The target is a DNA-binding transcriptional regulator of the MarR family, from Actinomycetes. The site is a largely helical surface, made up of an arginine-rich stretch near the N-terminus and a neighboring patch of helix and loop. All structures and binding effects described here are computed, and none has been measured.

Target sequence: MTHDTPPGSARPDHTARDLRIAVGRLARQIRRLYGVADSASDLTFTELAVLSRLHRRGPSTSAELADSEQITPQAIGTTLGALARRDLIAREPDPRDGRKIVSRLTEAGLRAHDDRTQAVTERLERALGDALDDRERRLLAEALPLLERVADRL

Starting binder sequence: MRKLSDSEKFRIELELEKKFEKAQKKYRRFLSKLVDKGIISQRESDNYFMNFVSKLDKRFDVIVENL

The binder is a 67-residue minibinder that meets the target with two helices. On helix 1, binder F10 and E13 sit at target R20, while K25, R28, R29, S32 and D36 lie along target E69 to Q74. On helix 2, binder Q42, R43 and D46 meet target D42 to T46, F49 and M50 rest on target F45, and V53, D57, F60 and D61 face target R28 and R31.

Every change is in the binder. Each mutant is made from and compared with the template, meaning the best design so far.

Following R29T, D36Q, R43M and D46L, the complex is predicted to show severely impaired binding. The mutant has no reliable placement on the target. The original residues all make hydrogen bonds: R29 to target Q70, D36 to T72, R43 to the D42 backbone, and D46 to T44, F45 and T46. Disrupting this network plausibly explains the loss, though no single change can be blamed.

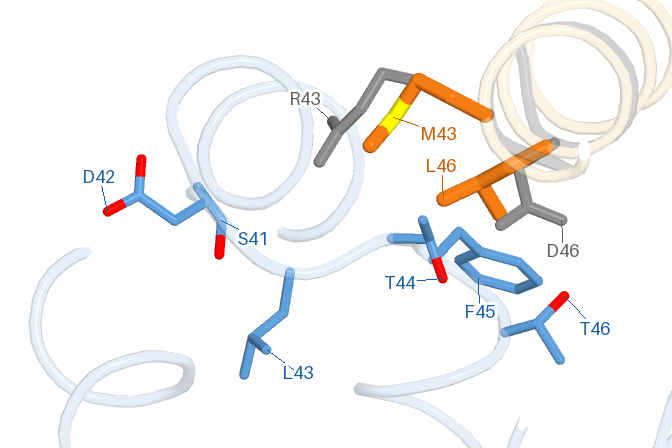
D46L and R43M, overlaid on the template's pose near target S41 to T46, with old side chains in gray, new ones in orange and target residues in blue. Dashes in these pictures mark polar contacts in a single prediction; the text goes by what most predictions agree on, which may be fewer bonds.

Following S54N, the binder is expected to bind about as tightly as the template. Serine has no stable contact, and the longer asparagine only grazes target R32. The change is not kept.

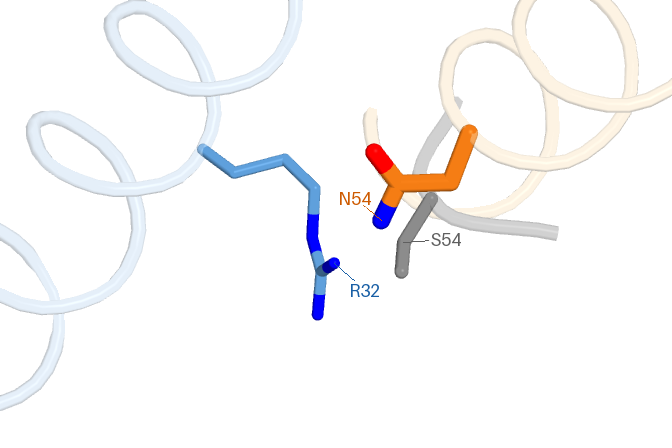
S54N beside target R32.

Upon V62Y, the complex is predicted to form about as readily. Neither side chain holds a contact with the target, so the ring apparently has nothing to offer here, and valine stays.

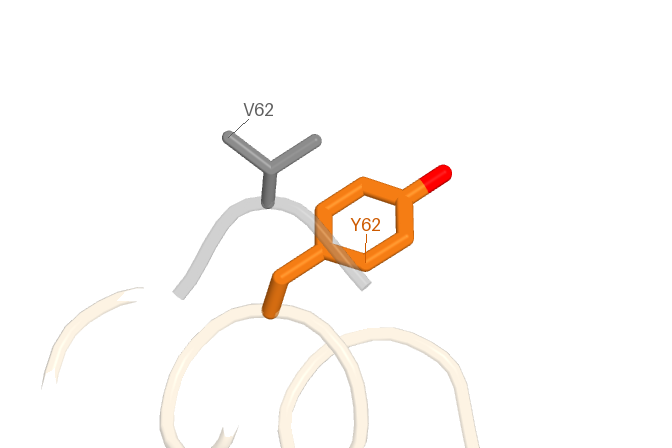
V62Y, with no target residue near enough to draw.

With K25L, R29Q, S32E and D57W, modelled binding is greatly impaired, and the binder finds no convincing position. In the template, K25 and R29 lie against target Q70, S32 hydrogen-bonds to target T72, and D57 forms a salt bridge with target R31. Glutamate may be too long for the serine's place, and tryptophan cannot pair with a charge as aspartate does, but these effects are not separated.

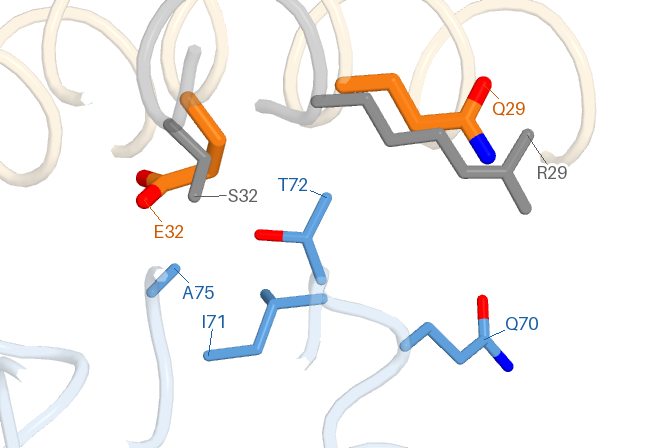
S32E and R29Q near target Q70, I71, T72 and A75.

Following R28L and K33P, the binder is expected to bind far less tightly, with no dependable docking. Binder R28 bridges two parts of the site, packing against target F45 and I71, hydrogen-bonding to T46 and pairing with E69. Leucine lacks both its reach and its charge. Binder K33 only brushes target T72, but a proline there could also distort helix 1.

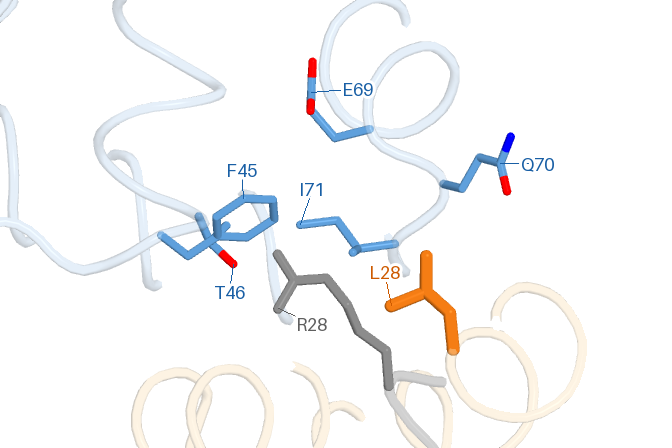
R28L among target F45, T46, E69, Q70 and I71.

Upon F60Y, the complex is predicted to form more readily. Both rings lie against target R28, a favorable arrangement for an aromatic group and an arginine. The hydroxyl gains no evident partner, so the contacts do not explain the improvement. Y60 enters the template.

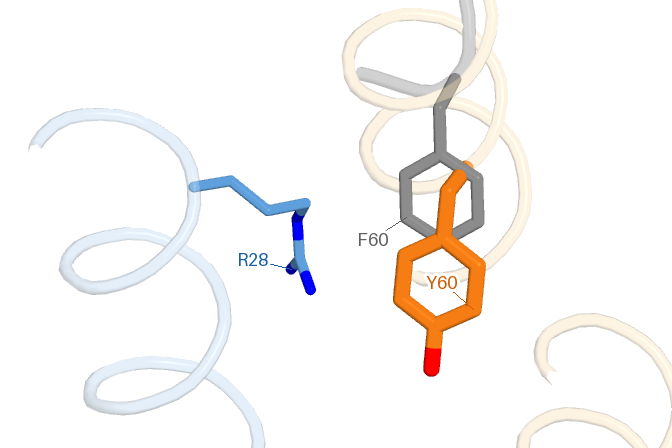
F60Y beside target R28.

Following R43F, the complex shows impaired binding in the prediction. The arginine hydrogen-bonds to the target's loop backbone at D42 and rests on T44, whereas phenylalanine keeps no lasting contact. Nearby, binder Q42 and D46 lose some of their hold on target T44 and T46, although binder M50 gains packing on target G35. Exposed backbone carbonyls probably call for a hydrogen-bond donor here.

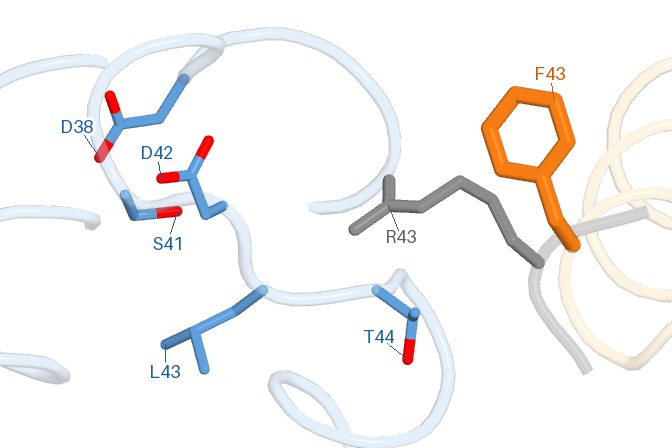
R43F near target D38 and S41 to T44.

With R29M and F49Y, the binder is expected to bind more tightly. In this template R29 only skims target Q70. M29 packs along Q70, I71 and T72, and its backbone hydrogen-bonds to that of Q70. Binder Y49 rests on target F45 as the phenylalanine did, while the Q42 packing on target T46 and the D46 bond to target T44 drop out. The flexible methionine's fit along the loop may explain the gain, but neither change is tested alone. Both are carried forward.

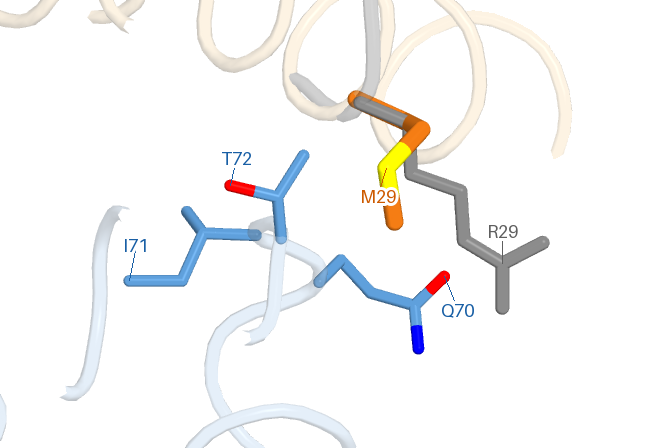
R29M beside target Q70, I71 and T72.

Upon K25H and M29L, the complex is predicted to form less readily. Histidine keeps the lysine's packing on target Q70. Leucine, however, retains only target I71, giving up Q70, T72 and the backbone hydrogen bond. This suggests that a shorter, branched side chain covers the loop less well, although H25 and contact shifts elsewhere may contribute.

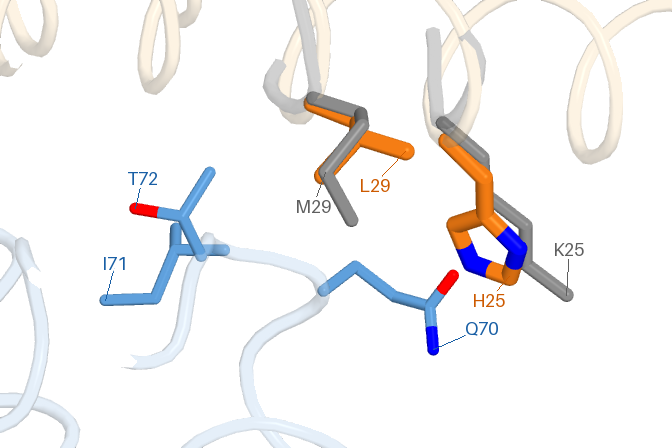
M29L and K25H near target Q70, I71 and T72.

Following F10D and S32A, computed binding is sharply impaired, and the binder's placement becomes uncertain. Aspartate removes the ring that lies on target R20. Alanine removes the hydroxyl at binder position 32, where serine hydrogen-bonds to the side chain and backbone of target T72. Either loss could be responsible.

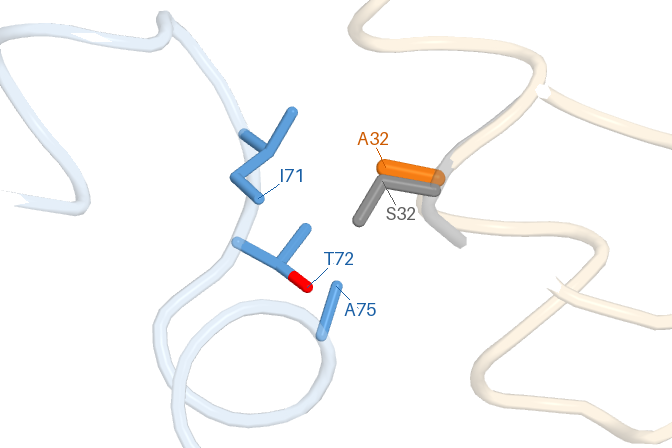
S32A near target I71, T72 and A75.

With K9H, R43D, D57G and Y60A, the binder is expected to bind much less tightly. H9 relieves a like-charge approach to target R17, but D43 loses the hydrogen bonds to the backbone of target S41 and D42. G57 gives up the salt bridge to target R31, and A60 no longer reaches target R28. Binder D61 gains a salt bridge to target R25, which evidently does not compensate.

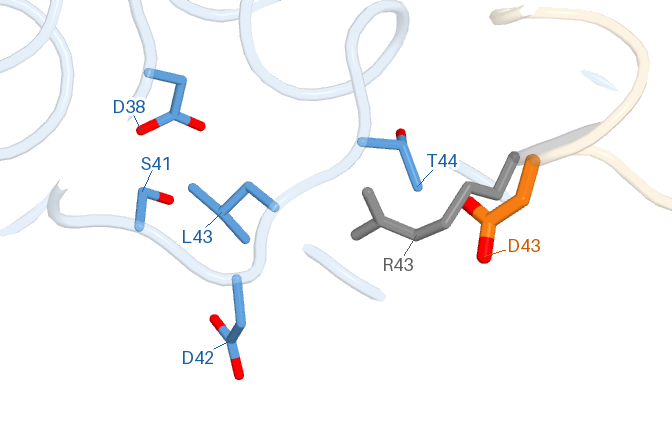
R43D near target D38 and S41 to T44.

Upon D6E, the complex is predicted to form about as readily. The binder trades a hydrogen bond to target H14 for a salt bridge to target R17. The exchange appears even, and D6 stays.

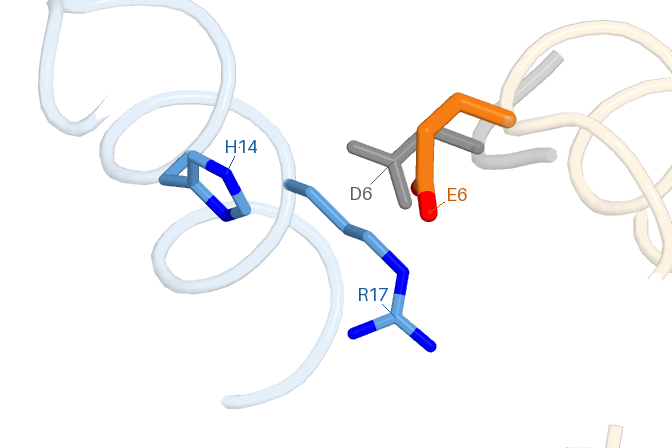
D6E with target H14 and R17.

Following D46Y and Y49W, the complex is predicted to show heavily impaired binding, with no well-defined arrangement. Binder D46 accepts hydrogen bonds from the backbone of target F45 and T46 and from the T46 side chain. A small carboxylate suits such a spot at the start of a target helix, and tyrosine is unlikely to fit. Tryptophan may also crowd target F45.

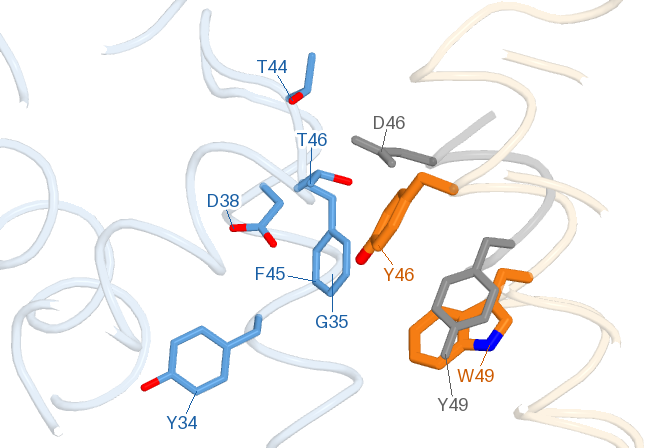
D46Y and Y49W near target Y34, G35, D38 and T44 to T46.

Following D36T, the binder is expected to bind less tightly. Threonine keeps the hydrogen bond to target T72 and the packing on Q74, but no longer packs on T72. Binder V53 also loses touch with target R31. Aspartate's shape or charge seems to suit this edge better, though the contact differences are small.

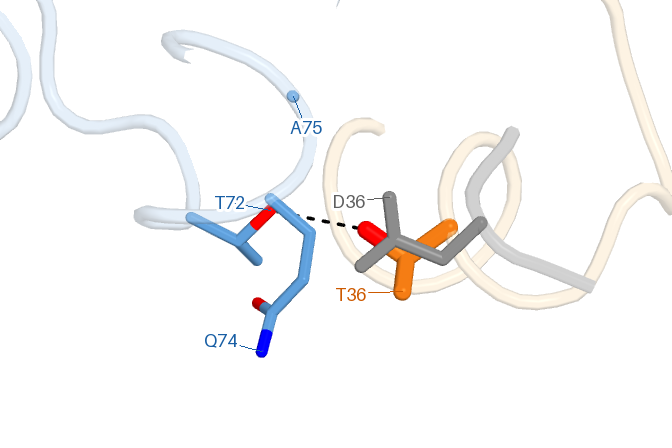
D36T beside target T72, Q74 and A75.

Upon K9M, the complex is predicted to form about as readily. Methionine removes a positive charge close to target R17 but makes only glancing contact with it. That repulsion apparently costs little, and K9 stays.

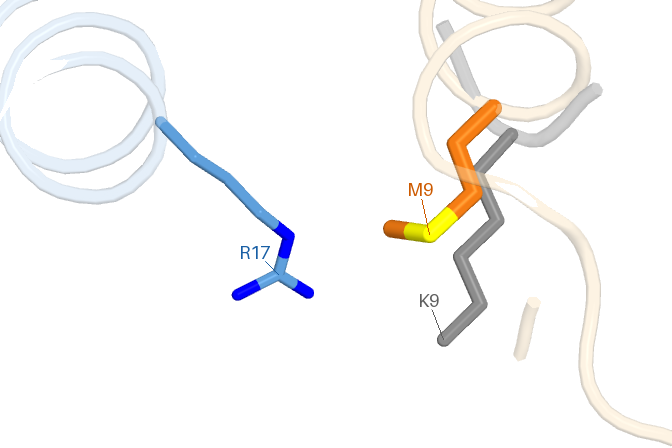
K9M beside target R17.

With R28P and R43E, modelled binding is drastically impaired, and no trustworthy complex emerges. Proline removes the binder arginine that ties target T46 to E69, and may bend helix 1. Glutamate cannot donate the hydrogen bonds that binder R43 makes to the target's loop backbone. Either could account for the result.

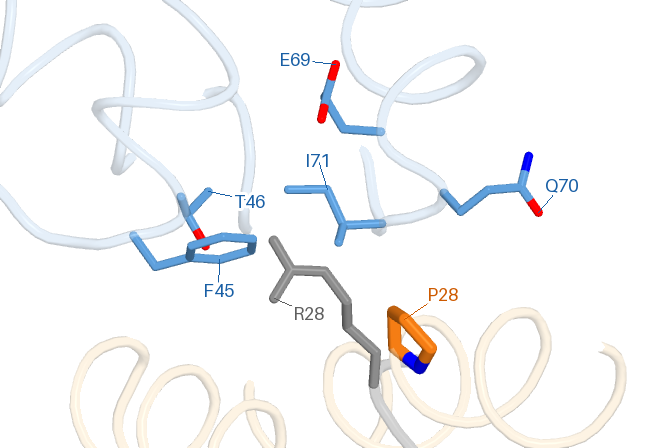
R28P among target F45, T46, E69, Q70 and I71.

Following K37A, M50L, S54N and K58D, the binder is expected to bind more tightly. Binder K58 places a positive charge near target R32, and D58 turns that repulsion into a salt bridge. N54 now hydrogen-bonds to and packs against the same arginine. L50 keeps the packing on target F45, and position 37 stays clear of the target. Elsewhere, binder D61 gains packing on target R25 and V53 leaves target R31. Since S54N alone was neutral in an earlier template, D58 may help it engage R32, though this is not isolated. All four changes are kept.

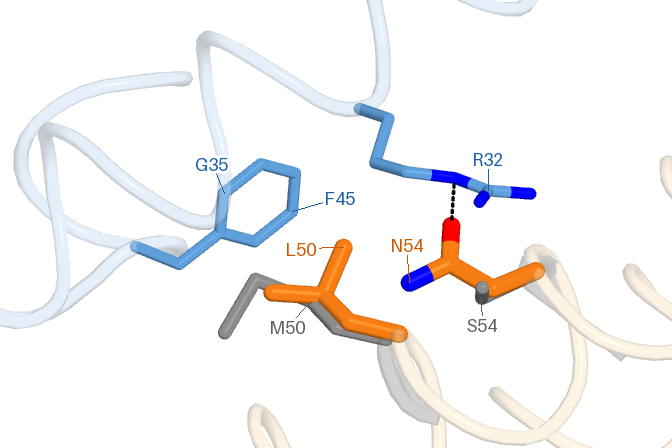
M50L and S54N near target R32, G35 and F45.

This mutant is the best design overall, carrying R29M, K37A, F49Y, M50L, S54N, K58D and F60Y. Its predicted binding is far better than the starting design's, and its interface is modelled with confidence.

Final binder sequence: MRKLSDSEKFRIELELEKKFEKAQKKYRMFLSKLVDAGIISQRESDNYYLNFVNKLDDRYDVIVENL

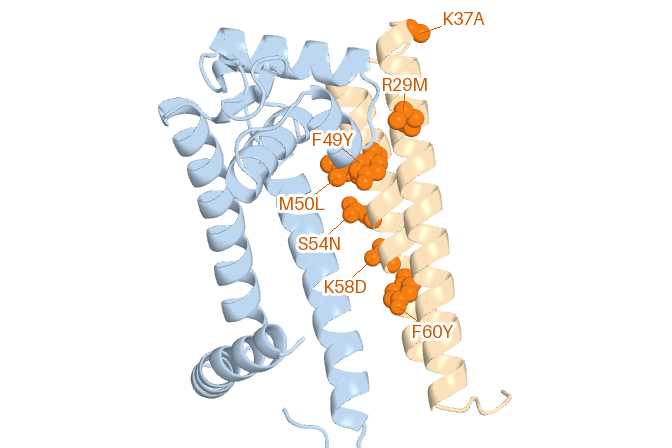
The final complex, with the target in pale blue, the binder in pale orange and side chains that differ from the start as orange spheres.

For this target, the predictions favor a precise polar core. Binder R28 reaches target T46 and E69, R43 donates hydrogen bonds to the S41–D42 backbone, and D46 accepts them at F45 and T46. Target T72 is served by a small hydroxyl at binder position 32 and an aspartate at 36. The evidence is most direct for R43 and D36, which are each changed alone.

Around that core, the predictions favor methionine at binder position 29 along target Q70 to T72, and tyrosine and leucine at 49 and 50 against target F45. The target's arginines appear to suit rings and acidic or polar partners: binder F10 and E13 at R20, Y60 and D61 at R28, D57 at R31, and N54 and D58 at R32. Binder positions 6, 9 and 62 tolerate the changes tried but gain nothing.

The predictions argue against replacing the core's hydrogen-bonding side chains with hydrophobic or oppositely charged ones. Mutants with prolines in helix 1, large rings at binder positions 46 and 57, or very small residues at 57 and 60 also fare poorly, though always alongside other changes.